Side-chain replacements in an antibody Fv against a spore coat protein

The starting design is an antibody Fv, a pair of heavy and light variable domains, with no settled position on its target, a spore coat protein from Bacillota (possibly a single domain of it). All structures and outcomes here are computed predictions, and real binding may differ.

Target sequence: MNSKAQLTPHEMLELHEIIRSEALCSKKIQTTLAIVDDPDLRSFMQLSLQSKKDTLTQYQALYNQVTQQQ

Starting design: VH: EVQLQQSGAELVRPGALVKLSCKASGFTFTDYAIHWVKQRPEQGLELIGWINPKNGLTIYDPKFQDKASITADTSSNTAYLQLSSLTSEDTAVYYCARFWVFALDYWGQGTTLTVSS VL: DIKMTQSPSSMSASLGESVTITCKASRDIYGELSWYQQKPWKSPKTLIYYAELLADGVPSRFSGSGSGQDYSLTISSLESDDTATYYCLQSEGNLATFGSGTKLELK

Predicted complex (target, then binder):
């Protein structure tokens, strides 16, 4: 497994952008939930938010694995 | 709900050894690194190190490399910080924290360690 | 080894004012910076992650910005509850590094 220090600057930027995009999407869902009243839409968005958080957790687990110290 | 429950306050002698615990609940323990953070009275936050509970990988700040030992027990969902050769400079509050999305998103309540002669 | 330079070390401000706290990293940290609030005798509380994203339950009068080496936390419309010490944390390296802290007092 490669450590974080072994990723090229370009690979670091690509991985950060993927994680950042998912985090921003999660934040947008969270913000929108504050103003959505429809119960079916709220339920869908809450499930979507949890799915995004689970995906972020998996990305971080992989990121830690590939960036481990040699 | 995510919780990190730390062990109780410790009063110990110089030269002794102490082992602090951090019990995780409400999340999959092996998916998150656990960080240990030191705070001396009226001082800032210092990282001691972290452990990846899935594979046992530990990383230490060099200033703690001969002082601290971080372990995890996945059967009890508990991380440990062992401190050796204690001196008055080890008197501090010690926090554990979960690492998620490049931040420490949940913190334990802290364990106060007092080293007195 | 990434050094974080946080400033100022302390400040006083009045209710309703805006304040800005800065952190500078010794190299590019690609936005892997978070901000924490700590009140006396309490654990730190996460305010901002990824330089600009609010943590759950944090009021929008807290905002983060920055890129590269230079990051800031702005607290607008200060309330008495904002009296605390604020820390940045970089997490780009194998070891995270805290800034030295900024003690904010309201007059």
């Amino acid at each position: 497994m490669n450590s974080k220090a072994q990723l090229t600057p370009h690979e670091m930027l690509e991985l950060h952008e993927i994680i950042r995009s998912e985090a921003l999407c999660s934040k947008k869902i969270q913000t929108t939930l504050a103003i959505v009243d429809d119960p079916d839409l709220r339920s869908f968005m809450q499930l979507s938010l949890q799915s995004k958080k689970d995906t972020l957790t998996q990305y971080q687990a992989l990121y830690n694995q590939v960036t481990q110290q040699q | 709900e995510v919780q990190l429950q730390q062990s109780g306050a410790e009063l110990v002698r110089p030269g002794a050894l102490v082992k602090l615990s951090c019990k995780a609940s409400g999340f999959t323990f092996t998916d998150y690194a656990i960080h240990w953070v030191k705070q001396r009275p009226e001082q800032g936050l210092e990282l001691i190190g972290w452990i990846n509970p899935k594979n046992g990988l530990t990383i230490y700040d060099p200033k703690f490399q001969d002082k601290a030992s971080i372990t995890a027990d996945t059967s009890s969902n508990t991380a440990y910080l062992q401190l050796s050769s204690l001196t008055s400079e080890d008197t501090a509050v010690y926090y554990c924290a979960r690492f998620w999305v490049f931040a420490l998103d949940y913190w334990g309540q802290g364990t106060t360690l007092t080293v007195s002669s | 080894d990434i050094k974080m330079t946080q400033s100022p070390s302390s400040m006083s401000a009045s209710l309703g004012e805006s304040v800005t706290i800065t952190c500078k990293a010794s190299r590019d940290i690609y936005g892997e910076l978070s901000w924490y609030q700590q009140k006396p005798w309490k654990s730190p509380k996460t305010l901002i992650y990824y330089a600009e994203l609010l943590a759950d339950g944090v009021p929008s009068r807290f905002s983060g910005s920055g890129s590269g080496q230079d990051y800031s936390l702005t607290i607008s419309s200060l309330e008495s509850d904002d009296t605390a010490t604020y820390y940045c944390l970089q997490s780009e390296g194998n070891l995270a590094t805290f800034g030295s802290g900024t003690k904010l007092e309201l007059k």

The prefixes H: and L: mark the antibody's heavy and light chains, and residues without a prefix belong to the target. Numbering runs sequentially along each chain rather than following an antibody scheme. Each variant is made from and compared with the current lead, the best design so far.

1. With proline in place of L:Tyr49, in the framework just before the CDR-L2 loop, predicted binding is reduced. Neither version docks reliably, so contacts cannot explain this. Proline restricts the backbone and lacks an amide hydrogen, which may disturb the strand leading into the loop.

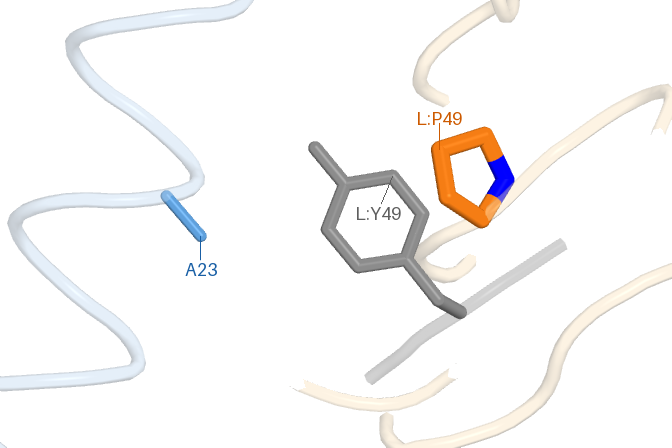
Proline (orange, the new side chain) in place of L:Tyr49 (gray, the old one), with the target's Ala23 in blue. In every panel, a dashed line is a polar contact in that particular model; the discussion ignores those that don't recur across predictions.

2. Alanine in place of L:Leu53, in CDR-L2, leaves predicted binding essentially unchanged. The Fv's placement is uncertain with either the larger or the smaller hydrophobic side chain, and the replacement is not kept.

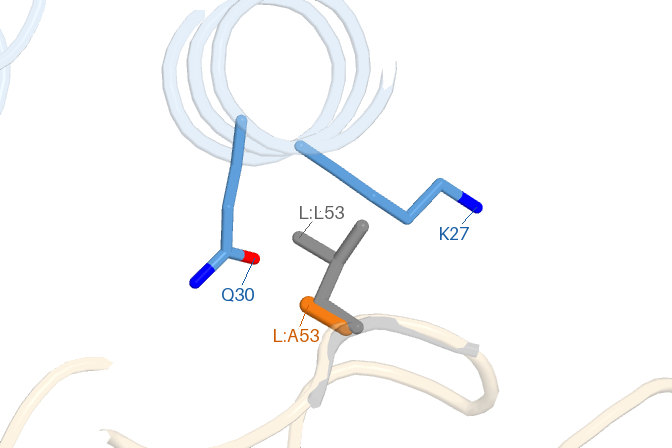
Alanine in place of L:Leu53, with Lys27 and Gln30 drawn and the old binder overlaid on the new pose.

3. This variant has valine in place of H:Phe102, in CDR-H3, and predicted binding is reduced. There are no dependable contacts to compare, though losing a large aromatic ring may deprive the loop of useful packing surface.

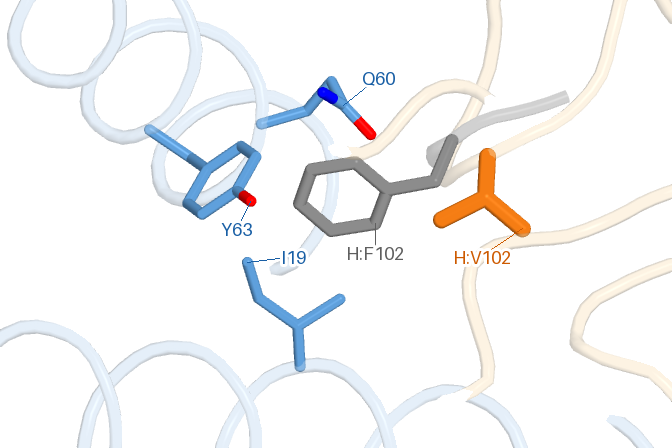
Valine in place of H:Phe102, shown with Ile19, Gln60 and Tyr63.

4. Methionine in place of H:Phe102 also reduces predicted binding, with the docking still unresolved. Since neither a branched nor a flexible hydrophobic side chain matches phenylalanine, the ring's size or flat shape probably matters.

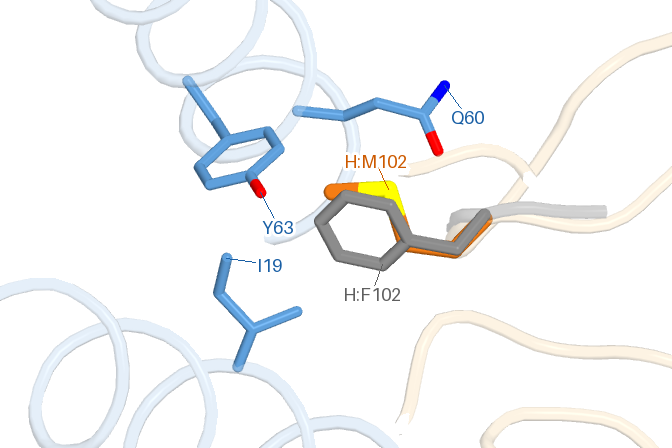
Methionine in place of H:Phe102, shown with Ile19, Gln60 and Tyr63.

5. With methionine in place of the framework residue L:Tyr49, predicted binding is about the same, and no clear binding mode emerges. This suggests that the earlier penalty here comes from proline itself more than from losing tyrosine.

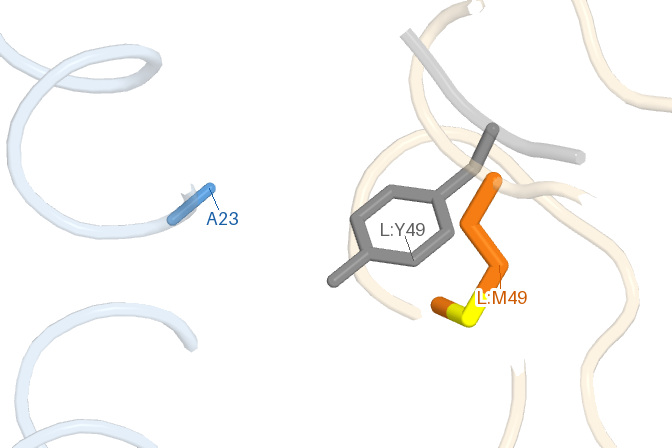
Methionine in place of L:Tyr49, shown with Ala23.

6. Lysine in place of L:Leu53 reduces predicted binding. Neither model is reliable enough to show why. Alanine is tolerated at this CDR-L2 position, so lysine's charge or length is a likelier cause than the loss of leucine. The starting design remains the current lead.

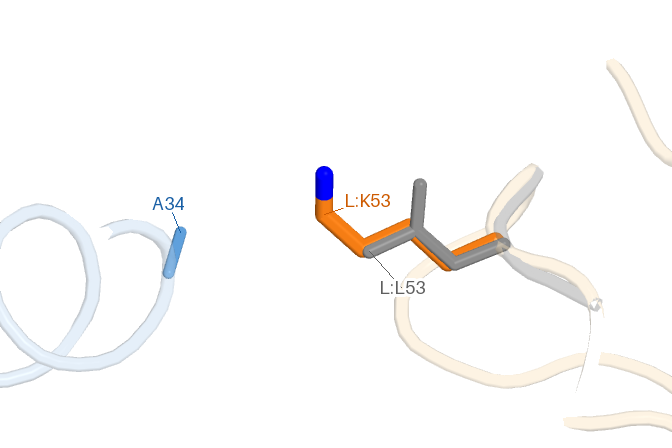
Lysine in place of L:Leu53, with Ala34 drawn and the old binder overlaid on the new pose.

7. With asparagine in place of L:Leu54, in CDR-L2, predicted binding is greatly improved. The Fv now takes a defined position, in which the backbone of L:Asn54 hydrogen-bonds to Lys27. Because that bond does not use the new side chain, the benefit may be indirect, with the small polar residue favoring a loop shape that fits the target helix. This variant becomes the current lead.

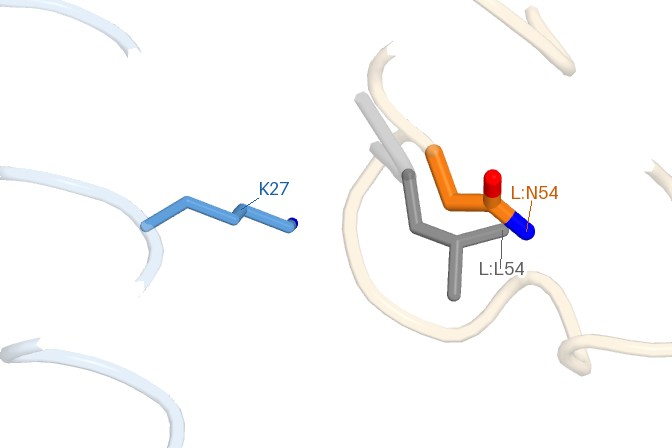
Asparagine in place of L:Leu54, shown with Lys27.

8. Glutamine in place of L:Asp56, further along CDR-L2, sharply reduces predicted binding. The aspartate forms a salt bridge with Lys27 and a hydrogen bond to Gln30, whereas the glutamine variant no longer docks convincingly. Glutamine can hydrogen-bond but is longer and neutral, so a short, negatively charged side chain appears to anchor this loop.

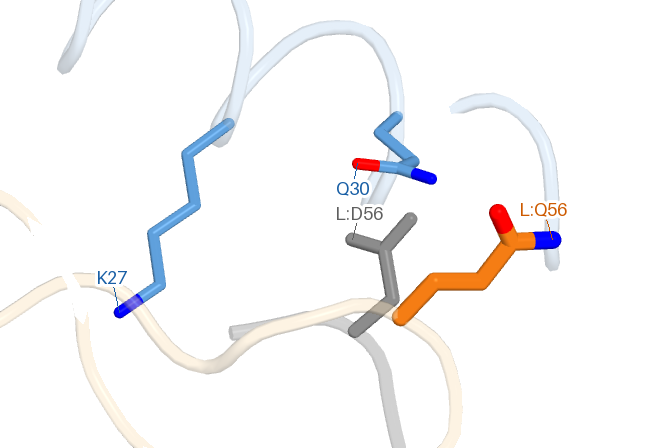
Glutamine in place of L:Asp56, shown with Lys27 and Gln30.

9. In CDR-H2, aspartate in place of H:Asn52 improves predicted binding. Neither residue makes a lasting contact with the target, but nearby H:Leu57 now rests against Gln68. A small adjustment of the loop may be responsible, although the contacts do not establish it. H:Asp52 joins L:Asn54 in the current lead.

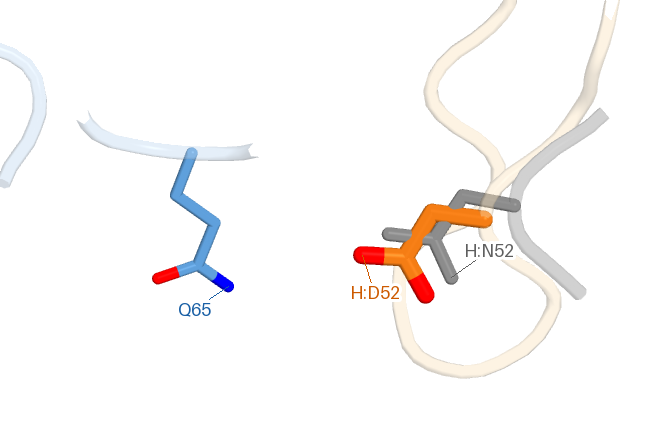
Aspartate in place of H:Asn52, shown with Gln65.

10. With serine in place of L:Tyr30, in CDR-L1, predicted binding is greatly reduced. The tyrosine lies against Met12, Leu13 and His16, and its backbone hydrogen-bonds to Arg20, while serine only grazes His16. Packing is also lost between L:Tyr50 and Ala23 and between L:Asn94 and Gln68. Serine seems too small to cover this partly hydrophobic patch, and the tyrosine stays.

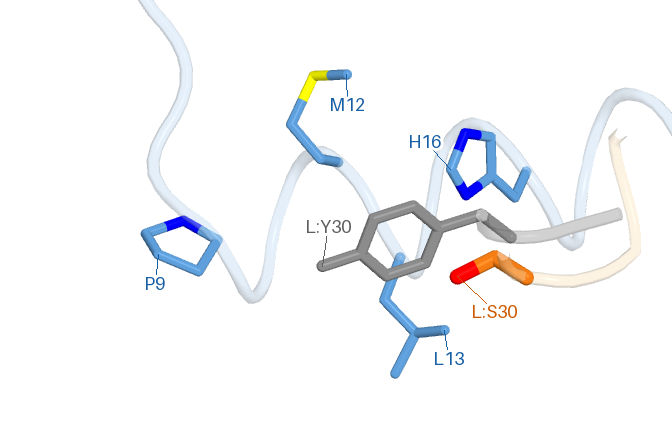
Serine in place of L:Tyr30, shown with Pro9, Met12, Leu13 and His16.

11. This variant combines serine in place of H:Asn55 (CDR-H2), glutamine in place of L:Glu52 (CDR-L2) and lysine in place of L:Asn94 (CDR-L3). Predicted binding is strongly reduced. The first replacement loses a faint contact with Gln65, and the second trades a glancing contact with Arg20 for one with Leu24. The lysine still meets Gln68 but loses the asparagine's packing and hydrogen bonds with Gln69. That is the largest visible change, but the three effects cannot be separated, and none of the replacements is kept.

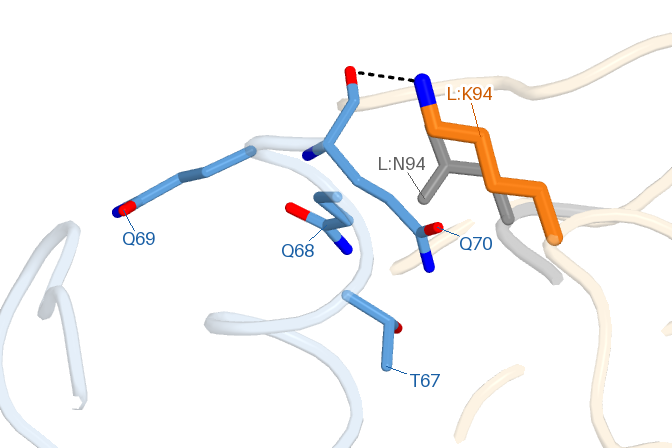
Lysine in place of L:Asn94, shown with Thr67, Gln68, Gln69 and Gln70.

12. Serine in place of H:Asp31, in CDR-H1, leaves predicted binding about unchanged. Aspartate packs against Thr57 and serine only brushes it, so neither that contact nor the charge seems to contribute much. The current lead keeps aspartate.

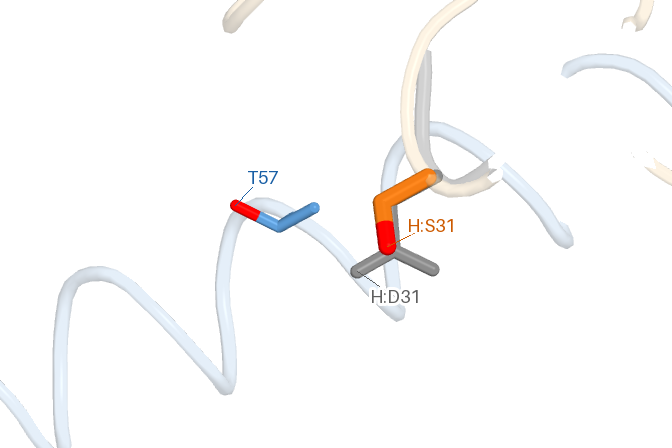
Serine in place of H:Asp31, shown with Thr57.

13. With leucine in place of H:Ile34, also in CDR-H1, predicted binding is effectively unchanged. These similar hydrophobic residues both lack any consistent contact with the target, which fits the result. The replacement is not carried forward.

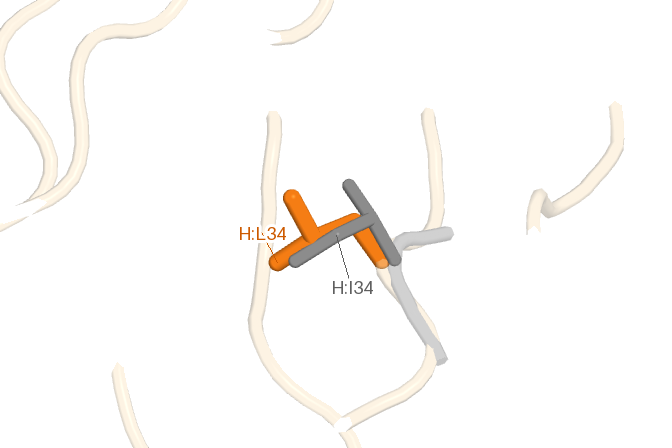
Leucine in place of H:Ile34, with no target residue close enough to draw.

14. Threonine in place of L:Tyr30 (CDR-L1), serine in place of L:Tyr49 (framework) and aspartate in place of L:Glu92 (CDR-L3) together reduce predicted binding greatly. The Fv loses its defined placement. In the current lead, L:Tyr49 and L:Glu92 only skim Lys27 and Met12, respectively, whereas L:Tyr30 covers Met12, Leu13 and His16. Losing that ring is a plausible cause, given the result with serine there, but the other replacements may contribute. All three are dropped.

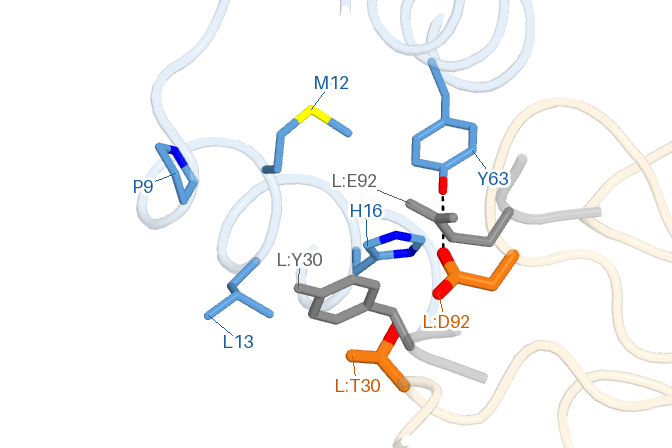
Threonine in place of L:Tyr30 and aspartate in place of L:Glu92, shown with Pro9, Met12, Leu13, His16 and Tyr63.

15. This variant combines serine in place of H:Asp31 (CDR-H1), glycine in place of H:Leu57 (CDR-H2) and glutamate in place of L:Tyr50 (CDR-L2). Predicted binding is improved, and all three enter the current lead. L:Tyr50 hydrogen-bonds to His16 and lies across His16, Ile19, Arg20 and Ala23. The glutamate keeps packing and a hydrogen bond with His16, and engages Arg20 through a salt bridge and a hydrogen bond from its own backbone. H:Gly57 exchanges leucine's packing against Gln68 and Gln70 for a backbone hydrogen bond to Gln68, while H:Ser31 only grazes Thr57 and Ala61. Elsewhere, H:Trp50 gains packing with Asn64, L:Leu53 with Lys27 and L:Asn94 with Thr67, while H:Phe102 loses it with Gln60 and L:Tyr30 with Met12 and His16. This variant alone cannot show which replacement helps.

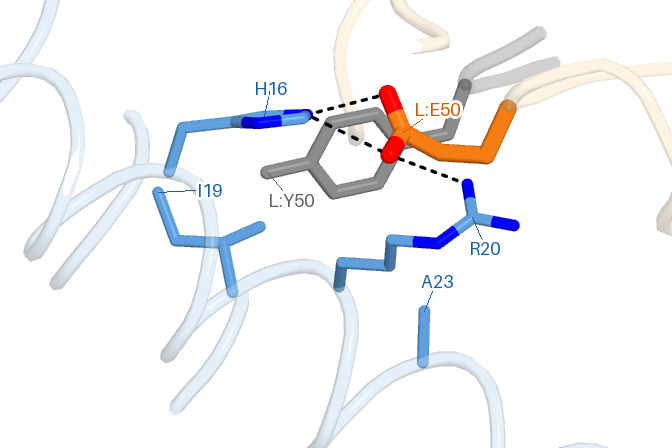
Glutamate in place of L:Tyr50, shown with His16, Ile19, Arg20 and Ala23.

16. Tyrosine in place of L:Glu50, a return to the original residue, reduces predicted binding. The tyrosine hydrogen-bonds to His16 and packs against Ile19 and Arg20, and H:Phe102 and L:Tyr30 regain some contacts. However, the salt bridge to Arg20 disappears, as does the packing of L:Leu53 against Leu24 and Lys27. This single replacement isolates a benefit from glutamate in this background, probably through charge pairing and the way it seats CDR-L2. The glutamate stays.

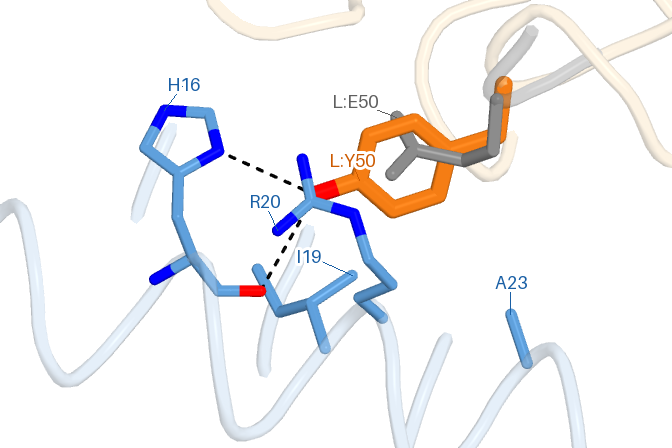
Tyrosine in place of L:Glu50, shown with His16, Ile19, Arg20 and Ala23.

The best design overall is variant 15, which differs from the start by H:Ser31, H:Asp52, H:Gly57, L:Glu50 and L:Asn54. Its predicted binding is greatly improved over the starting design, and its interface is modelled with confidence.

Final design: VH: EVQLQQSGAELVRPGALVKLSCKASGFTFTSYAIHWVKQRPEQGLELIGWIDPKNGGTIYDPKFQDKASITADTSSNTAYLQLSSLTSEDTAVYYCARFWVFALDYWGQGTTLTVSS VL: DIKMTQSPSSMSASLGESVTITCKASRDIYGELSWYQQKPWKSPKTLIYEAELNADGVPSRFSGSGSGQDYSLTISSLESDDTATYYCLQSEGNLATFGSGTKLELK

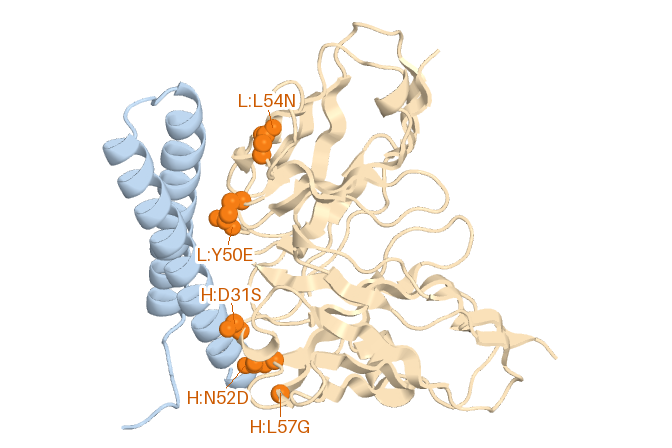
The whole final complex, with the target in pale blue, the binder in pale orange and the side chains that differ from the start as orange spheres.

Against this target, the predictions favor an acidic CDR-L2 facing the basic residues of the helix that carries His16 through Gln30. L:Glu50 and L:Glu52 pair with Arg20, and L:Asp56 pairs with Lys27, with single replacements supporting both L:Glu50 and L:Asp56. Between these charges, hydrophobic L:Leu53 covers Ala23, Leu24 and Lys27, and polar L:Asn54 is strongly preferred to leucine, perhaps for loop shape.

Elsewhere the models favor aromatic bulk. L:Tyr30 rests on Leu13, and H:Phe102 packs against His16, Ile19 and Tyr63. H:Tyr32, H:Trp50, H:Phe99 and H:Trp100 line the helical stretch from Lys53 to Gln68, though no variant tests them. In CDR-H2, H:Asp52 helps without a direct contact, while the separate value of H:Gly57 is unknown.

The predictions argue against shrinking L:Tyr30 or H:Phe102, neutralizing L:Glu50 or L:Asp56, and changing H:Asn55, L:Glu52 and L:Asn94 together to serine, glutamine and lysine. Proline in place of L:Tyr49 and lysine in place of L:Leu53 are also disfavored, although those results, like the ones at H:Phe102, come from designs with no settled position on the target.